Researcher: The target is a DUF2625 domain-containing protein from Enterobacterales, possibly just one domain of it: MREMNQLVNTEDSAWPIIQNWLKDATNHTELLPVNKDLAETALYQLQVTTKSPMGALVYGSGGLLIDNGWLRIAGSGHPRLPRDPVSWTQRPEFAGVRALPIADDVAGGIFALNGGDLGEDTGCVG

The starting binder is a nanobody: QVQLQESGGGLVQPGGSLRLSCIASGRTSLIFSIGWFRQVPGKERTFVSGILQINGATYYVNSVKGRFTISRDRAKNTVYLQMNSLKPEDTAVYYCAALLLLEDGYYWGQGTQVTVSS

Predicted structure:
Amino acid sequence: MREMNQLVNTEDSAWPIIQNWLKDATNHTELLPVNKDLAETALYQLQVTTKSPMGALVYGSGGLLIDNGWLRIAGSGHPRLPRDPVSWTQRPEFAGVRALPIADDVAGGIFALNGGDLGEDTGCVG
Amino acid sequence: QVQLQESGGGLVQPGGSLRLSCIASGRTSLIFSIGWFRQVPGKERTFVSGILQINGATYYVNSVKGRFTISRDRAKNTVYLQMNSLKPEDTAVYYCAALLLLEDGYYWGQGTQVTVSS
């Protein structure tokens, strides 16, 4: 398990990249406010750096709402989206399945990475 | 590991059009976004347009909105940039770039030259 100072990188973070895309987006997007304690917990459990898009979203936001909330990408958690990828994968519907849920839509679709897509060094994620 | 192969660059007159292609191979299911950057000699690469793989949402820098259209063919793992109404300031090397969801940094293609001149 990497410590937080190995996961957080302010100089090469993907966060500014994500923010620039949202600023230039042709569709409605909304970043949910981050709670610092939730962000630290979620990033530590996820074990990716903030140089990655998922790490930056989890550490920098409570989630990302796309198309007025039609598509919802997990962050570290917020009352309007009370989940992060790690706690989400621990729910009963993922019991016995090695998957990392990252988003859902209002039609009930869940977008997830399966065990084969998680790579060789991601065993602590799933 | 993701590999990107661009094509479609060339020389065009102002007002002309070009279509760039980027074929992705390898672990393409891990791609968060794929898109285009451009670079003028002596300057940093700058974002042009991107497409989010989860839902196909598109993003454009203001200077190309209405002129450039990004699209994808999921069956061929290919992303296209249709560039219309080209201007001399669009002259650059265009790079396809992929940002993988759980990994640091971009994967880059080799670049393709676009030159817009009279």

Where does it sit?

Modeller: Across a largely hydrophobic surface. Numbering each chain sequentially, binder CDR1 reaches target W21, P53 and L113, while CDR2 meets W21, L71 and F111. CDR3 lies along I17, P53, M54, I102 and L113, with polar T49 and K51 alongside. All structures and changes in binding here are computed, not measured.

Researcher: The first trial is G105R, in CDR3. What happens?

Modeller: Predicted affinity decreases. The glycine only grazes target K51, and the arginine variant has no reliable pose. A positive charge near that lysine may be unwelcome, or the loop may need glycine's flexibility.

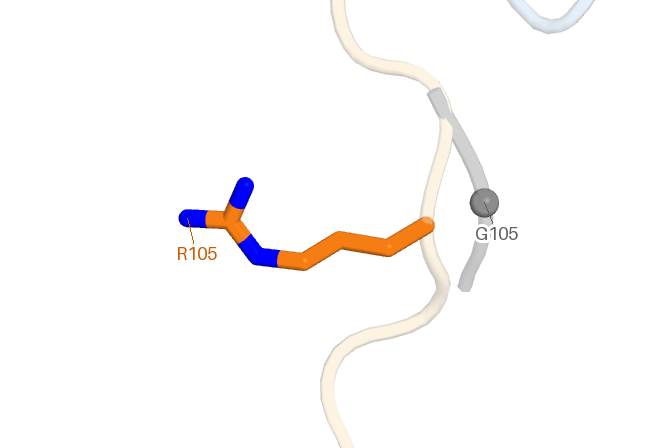
The G105R swap, with no target residue near enough to draw; close-ups show the old side chain in gray, the new in orange and target residues in blue. Only one of the repeated predictions is pictured each time, with dashes for its possible hydrogen bonds; the description keeps to bonds found in a majority of the models.

Researcher: What about L52R, in CDR2?

Modeller: That brings a large decrease in predicted affinity. The leucine sits at the fringe of target I66 and I73, and with arginine the binder cannot be placed confidently. A long, charged side chain probably suits those greasy neighbours poorly.

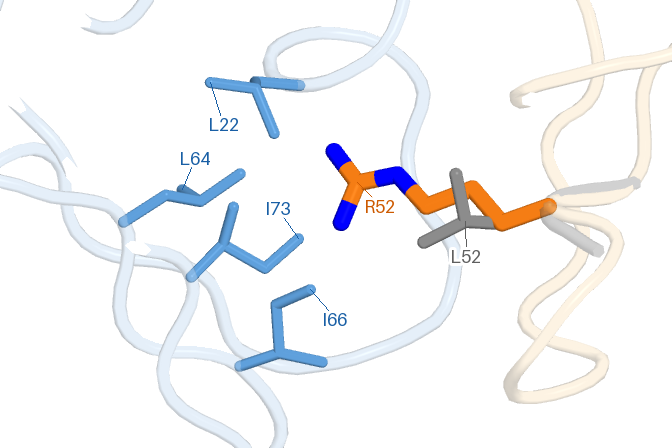
L52R, laid onto the earlier design's pose, with target L22, L64, I66 and I73.

Researcher: And D104W, in CDR3?

Modeller: Predicted affinity decreases. The aspartate hydrogen-bonds to target T49 and rests against K51. Tryptophan leaves the pose uncertain, plausibly because its bulky ring cannot replace a small hydrogen-bond acceptor.

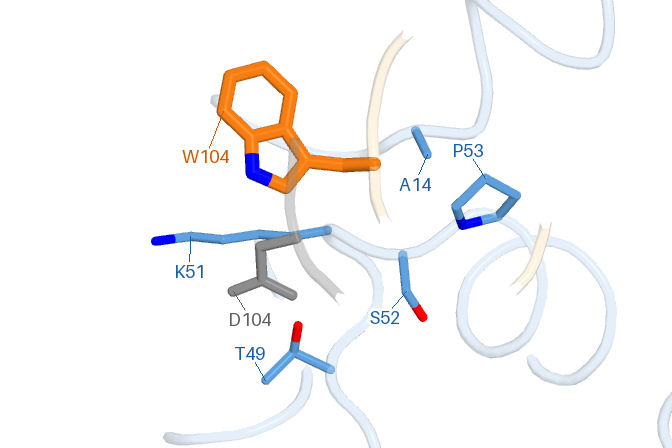
D104W with target A14, T49, K51, S52 and P53.

Researcher: How does S33T fare, in CDR1?

Modeller: Predicted affinity is essentially unchanged. Serine and threonine both lie against target W21, so the extra methyl seems to fit without adding anything. The starting design remains the current lead.

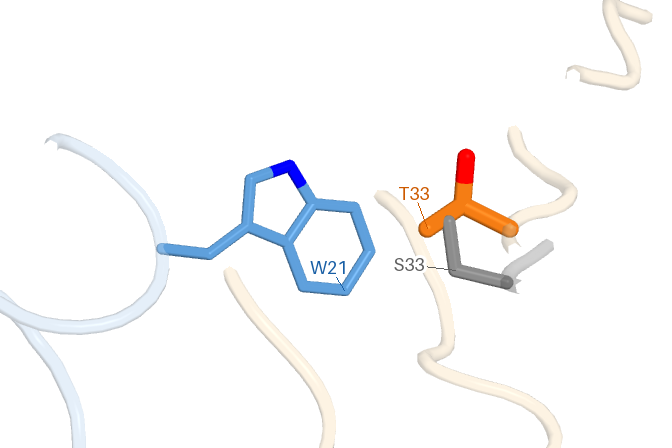
S33T beside target W21.

Researcher: What does L99K do in CDR3?

Modeller: It decreases predicted affinity. The leucine leans on target P53, whereas the lysine variant has no dependable pose. Proline's nonpolar ring presumably offers little to compensate for shielding a charge from water.

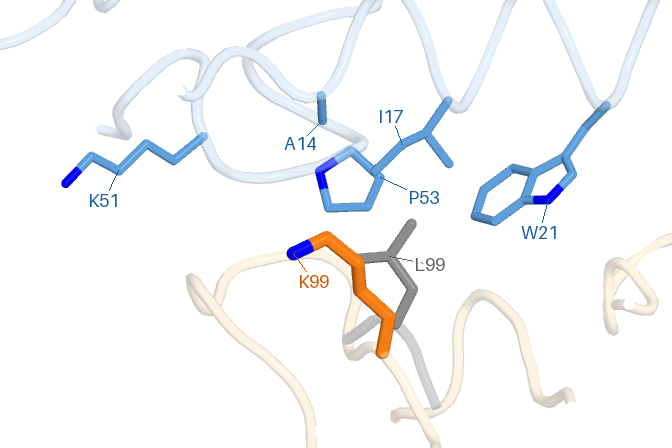
L99K with target A14, I17, W21, K51 and P53.

Researcher: And L102E, in the same loop?

Modeller: Predicted affinity decreases. This leucine nestles against target M54 and L113, and glutamate leaves the placement in doubt. It probably matches that hydrophobic patch less well than leucine does.

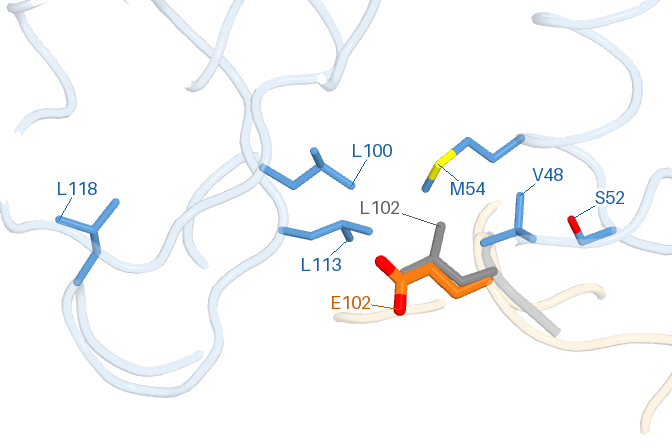
L102E with target V48, S52, M54, L100, L113 and L118.

Researcher: What comes of A57Y, in CDR2?

Modeller: A decrease in predicted affinity. Alanine just brushes target N27, and the tyrosine variant yields no trustworthy pose. The ring may be too large here, though so faint a contact explains little.

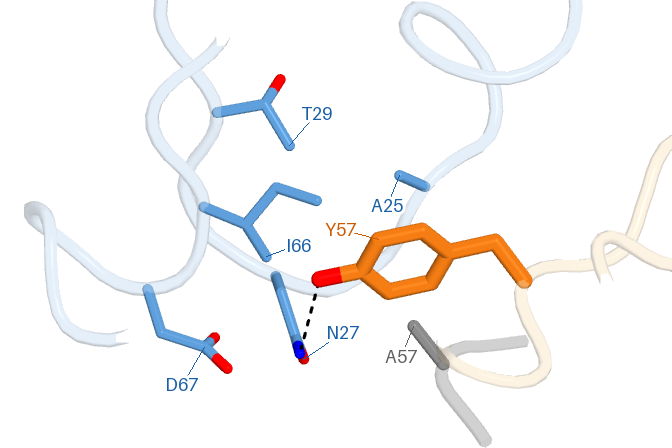
A57Y with target A25, N27, T29, I66 and D67.

Researcher: How about E103D, in CDR3?

Modeller: Predicted affinity increases, and this becomes the current lead. Both acids only skim target K51, S52 and P53, so the contacts don't explain the gain. Aspartate keeps the charge on a shorter side chain, which might suit the loop's shape.

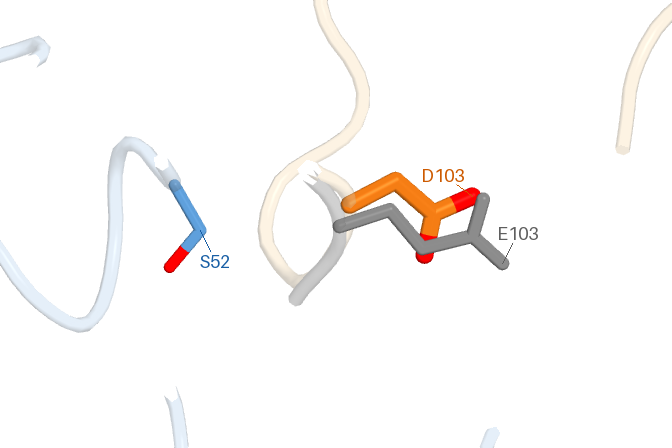
E103D beside target S52.

Researcher: With that swap carried forward, what does L102I do?

Modeller: Predicted affinity decreases sharply. Leucine fits against target M54 and L113, but its isomer gives no reliable pose. Isoleucine branches closer to the backbone, which could disturb the loop or the fit. Together with L102E, this suggests the position needs leucine's shape as well as its hydrophobicity.

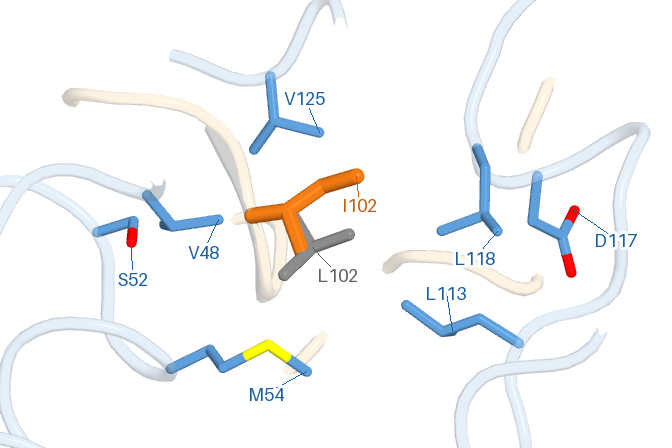
L102I with target V48, S52, M54, L113, D117, L118 and V125.

Researcher: And its neighbour, with L101W?

Modeller: There is a large increase in predicted affinity. In the current lead, leucine contacts target M54 and I102, and its backbone hydrogen-bonds to the backbone of M54. Tryptophan keeps all this and also reaches target I73 and L113, so its broad ring probably fills the hydrophobic surface more completely.

The surrounding interface shifts too. Binder I54 picks up target F111, binder L99 target I17, and binder L102 target V48. Meanwhile binder F32 loses target I18, and framework F47 loses target W21. The current lead is now L101W/E103D.

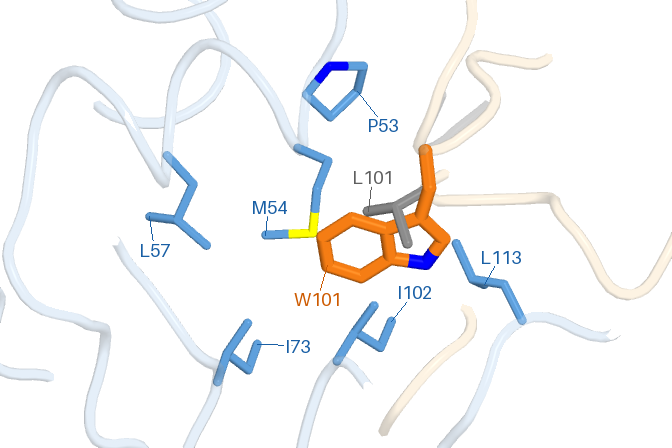
L101W with target P53, M54, L57, I73, I102 and L113.

Researcher: What about S29R, in CDR1?

Modeller: Predicted affinity stays about level, so the serine is kept. It hardly meets target L113, while arginine extends to target E120. The charges are complementary, but no salt bridge appears, and a contact that is probably exposed to water may be worth little.

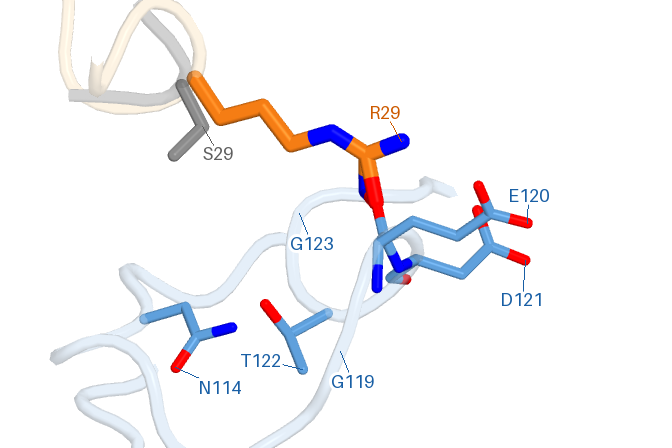
S29R with target N114, G119, E120, D121, T122 and G123.

Researcher: What happens with L99M?

Modeller: Predicted affinity barely moves. Methionine covers target I17 and P53 as leucine does, although binder Y106 loses its contact with I17. Set beside L99K, this suggests the position accepts another nonpolar chain more readily than a charged one. Leucine stays.

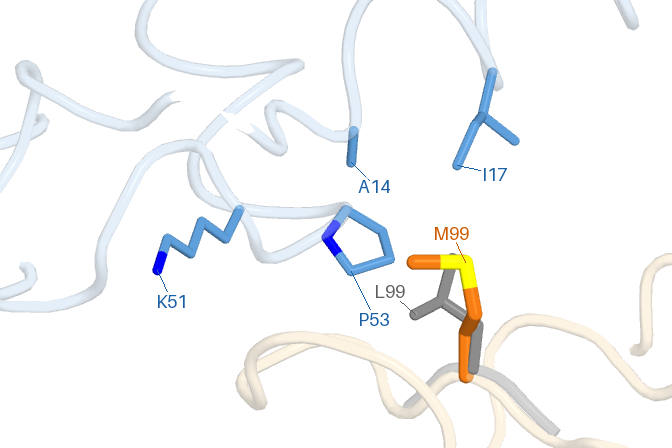
L99M with target A14, I17, K51 and P53.

Researcher: And S33Y?

Modeller: That swap decreases predicted affinity. Tyrosine touches target W21, as serine does, but binder L99 comes away from target I17. Since threonine is tolerated, the likely trouble is bulk that nudges the neighbouring loop out of place.

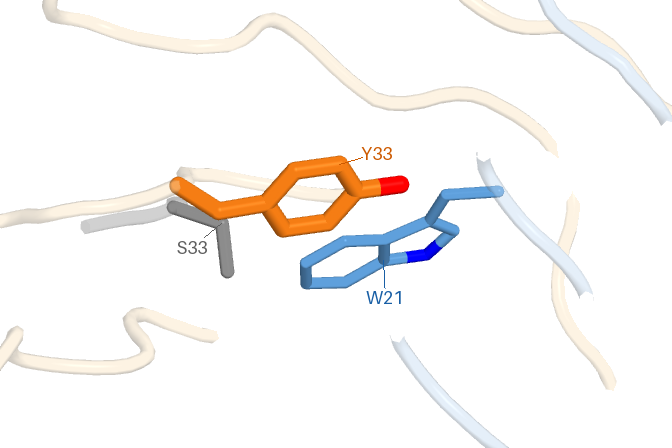
S33Y beside target W21.

Researcher: How does G50K turn out, in CDR2?

Modeller: Predicted affinity decreases. Glycine lies just within reach of target W21, and lysine only grazes target I17. Binder Y59 gains a hydrogen bond to W21 and binder W101 gains target P53, but binder S33 loses W21 and binder Y106 loses I17. Making room for lysine seems to cost more than the new contacts repay.

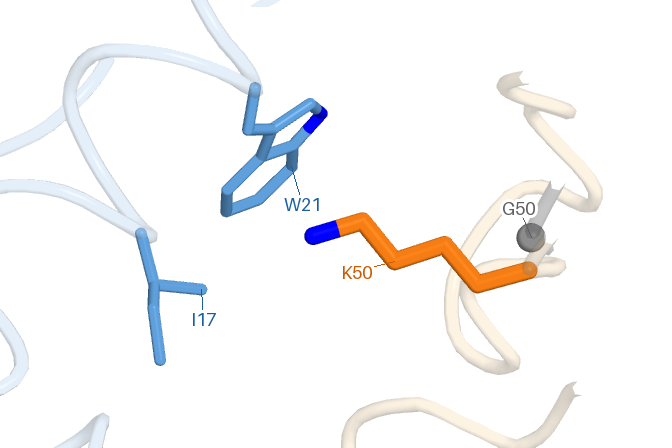
G50K with target I17 and W21.

Researcher: What does D104S do?

Modeller: It decreases predicted affinity. Serine still meets target K51 but loses both the hydrogen bond and the close contact with target T49. With a large and a small replacement each faring worse, aspartate's reach to T49, and perhaps its negative charge near K51, appear to matter.

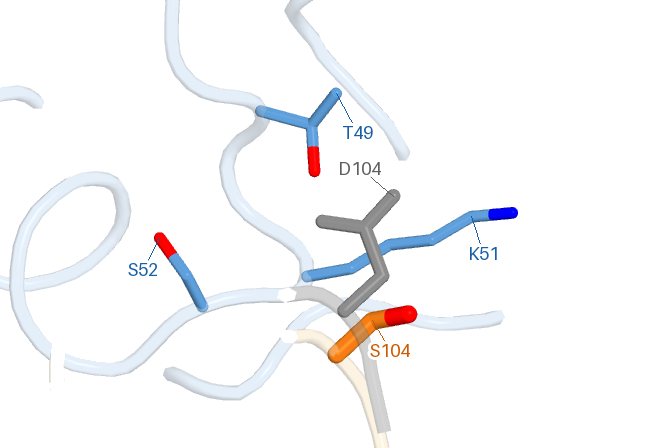
D104S with target T49, K51 and S52.

Researcher: And R27S, in CDR1?

Modeller: Predicted affinity shows no clear change. Arginine has only glancing contact with target N114, G115 and C124, and serine makes no lasting contact. The position seems to contribute little, and the current lead stands.

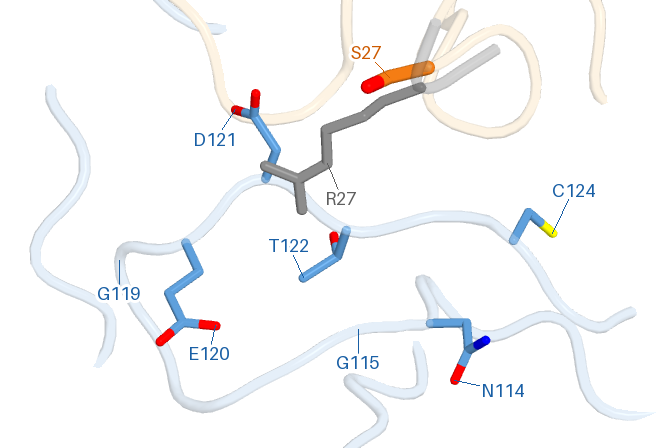
R27S with target N114, G115, G119, E120, D121, T122 and C124.

Researcher: What about Y59R, in CDR2?

Modeller: Predicted affinity increases, and the swap is kept. Tyrosine lies against target W21, D24 and A25. Arginine gives up A25, retains W21 and D24, adds N20 and forms a salt bridge with D24. Binder W101 also gains target P53. Arginine plausibly suits this helix because its long stem can rest on tryptophan while its charged tip pairs with aspartate.

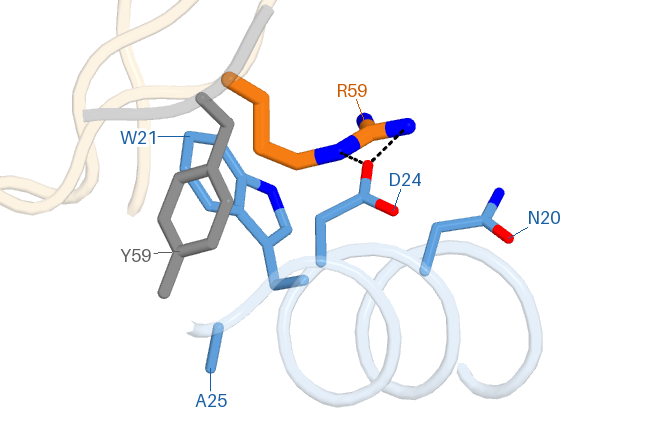
Y59R with target N20, W21, D24 and A25.

Researcher: Which design comes out best overall?

Modeller: Y59R/L101W/E103D, with a confidently modelled interface and a large increase in predicted affinity over the start: QVQLQESGGGLVQPGGSLRLSCIASGRTSLIFSIGWFRQVPGKERTFVSGILQINGATRYVNSVKGRFTISRDRAKNTVYLQMNSLKPEDTAVYYCAALLWLDDGYYWGQGTQVTVSS

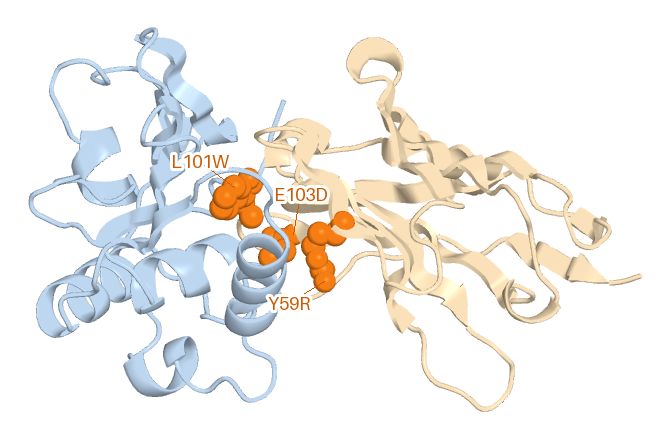
The final complex, with the target pale blue, the binder pale orange and the side chains changed by Y59R/L101W/E103D as orange spheres.

Researcher: So what does this target want from a binder?

Modeller: The predictions favor a well-fitted hydrophobic centre. Binder W101 spreads over target P53, M54, I73, I102 and L113, with a backbone hydrogen bond to M54. Beside it, position 102 prefers leucine, and position 99 takes leucine or methionine against target I17 and P53. Binder L52 is best left in place near target W21. Binder L30, F32, I54 and Y106 add nonpolar contacts, though no trial varies them.

Around that centre, the predictions favor specific polar partners: binder R59 for target D24, and binder D104 for target T49. Aspartate is also preferred to glutamate at binder position 103, for unclear reasons. Binder positions 27 and 29 seem indifferent to the swaps tried.

They argue against charged replacements for the binder's leucines at 52, 99 and 102, against isoleucine at 102, and against large side chains at 33, 50, 57 and 105, where small residues fare better.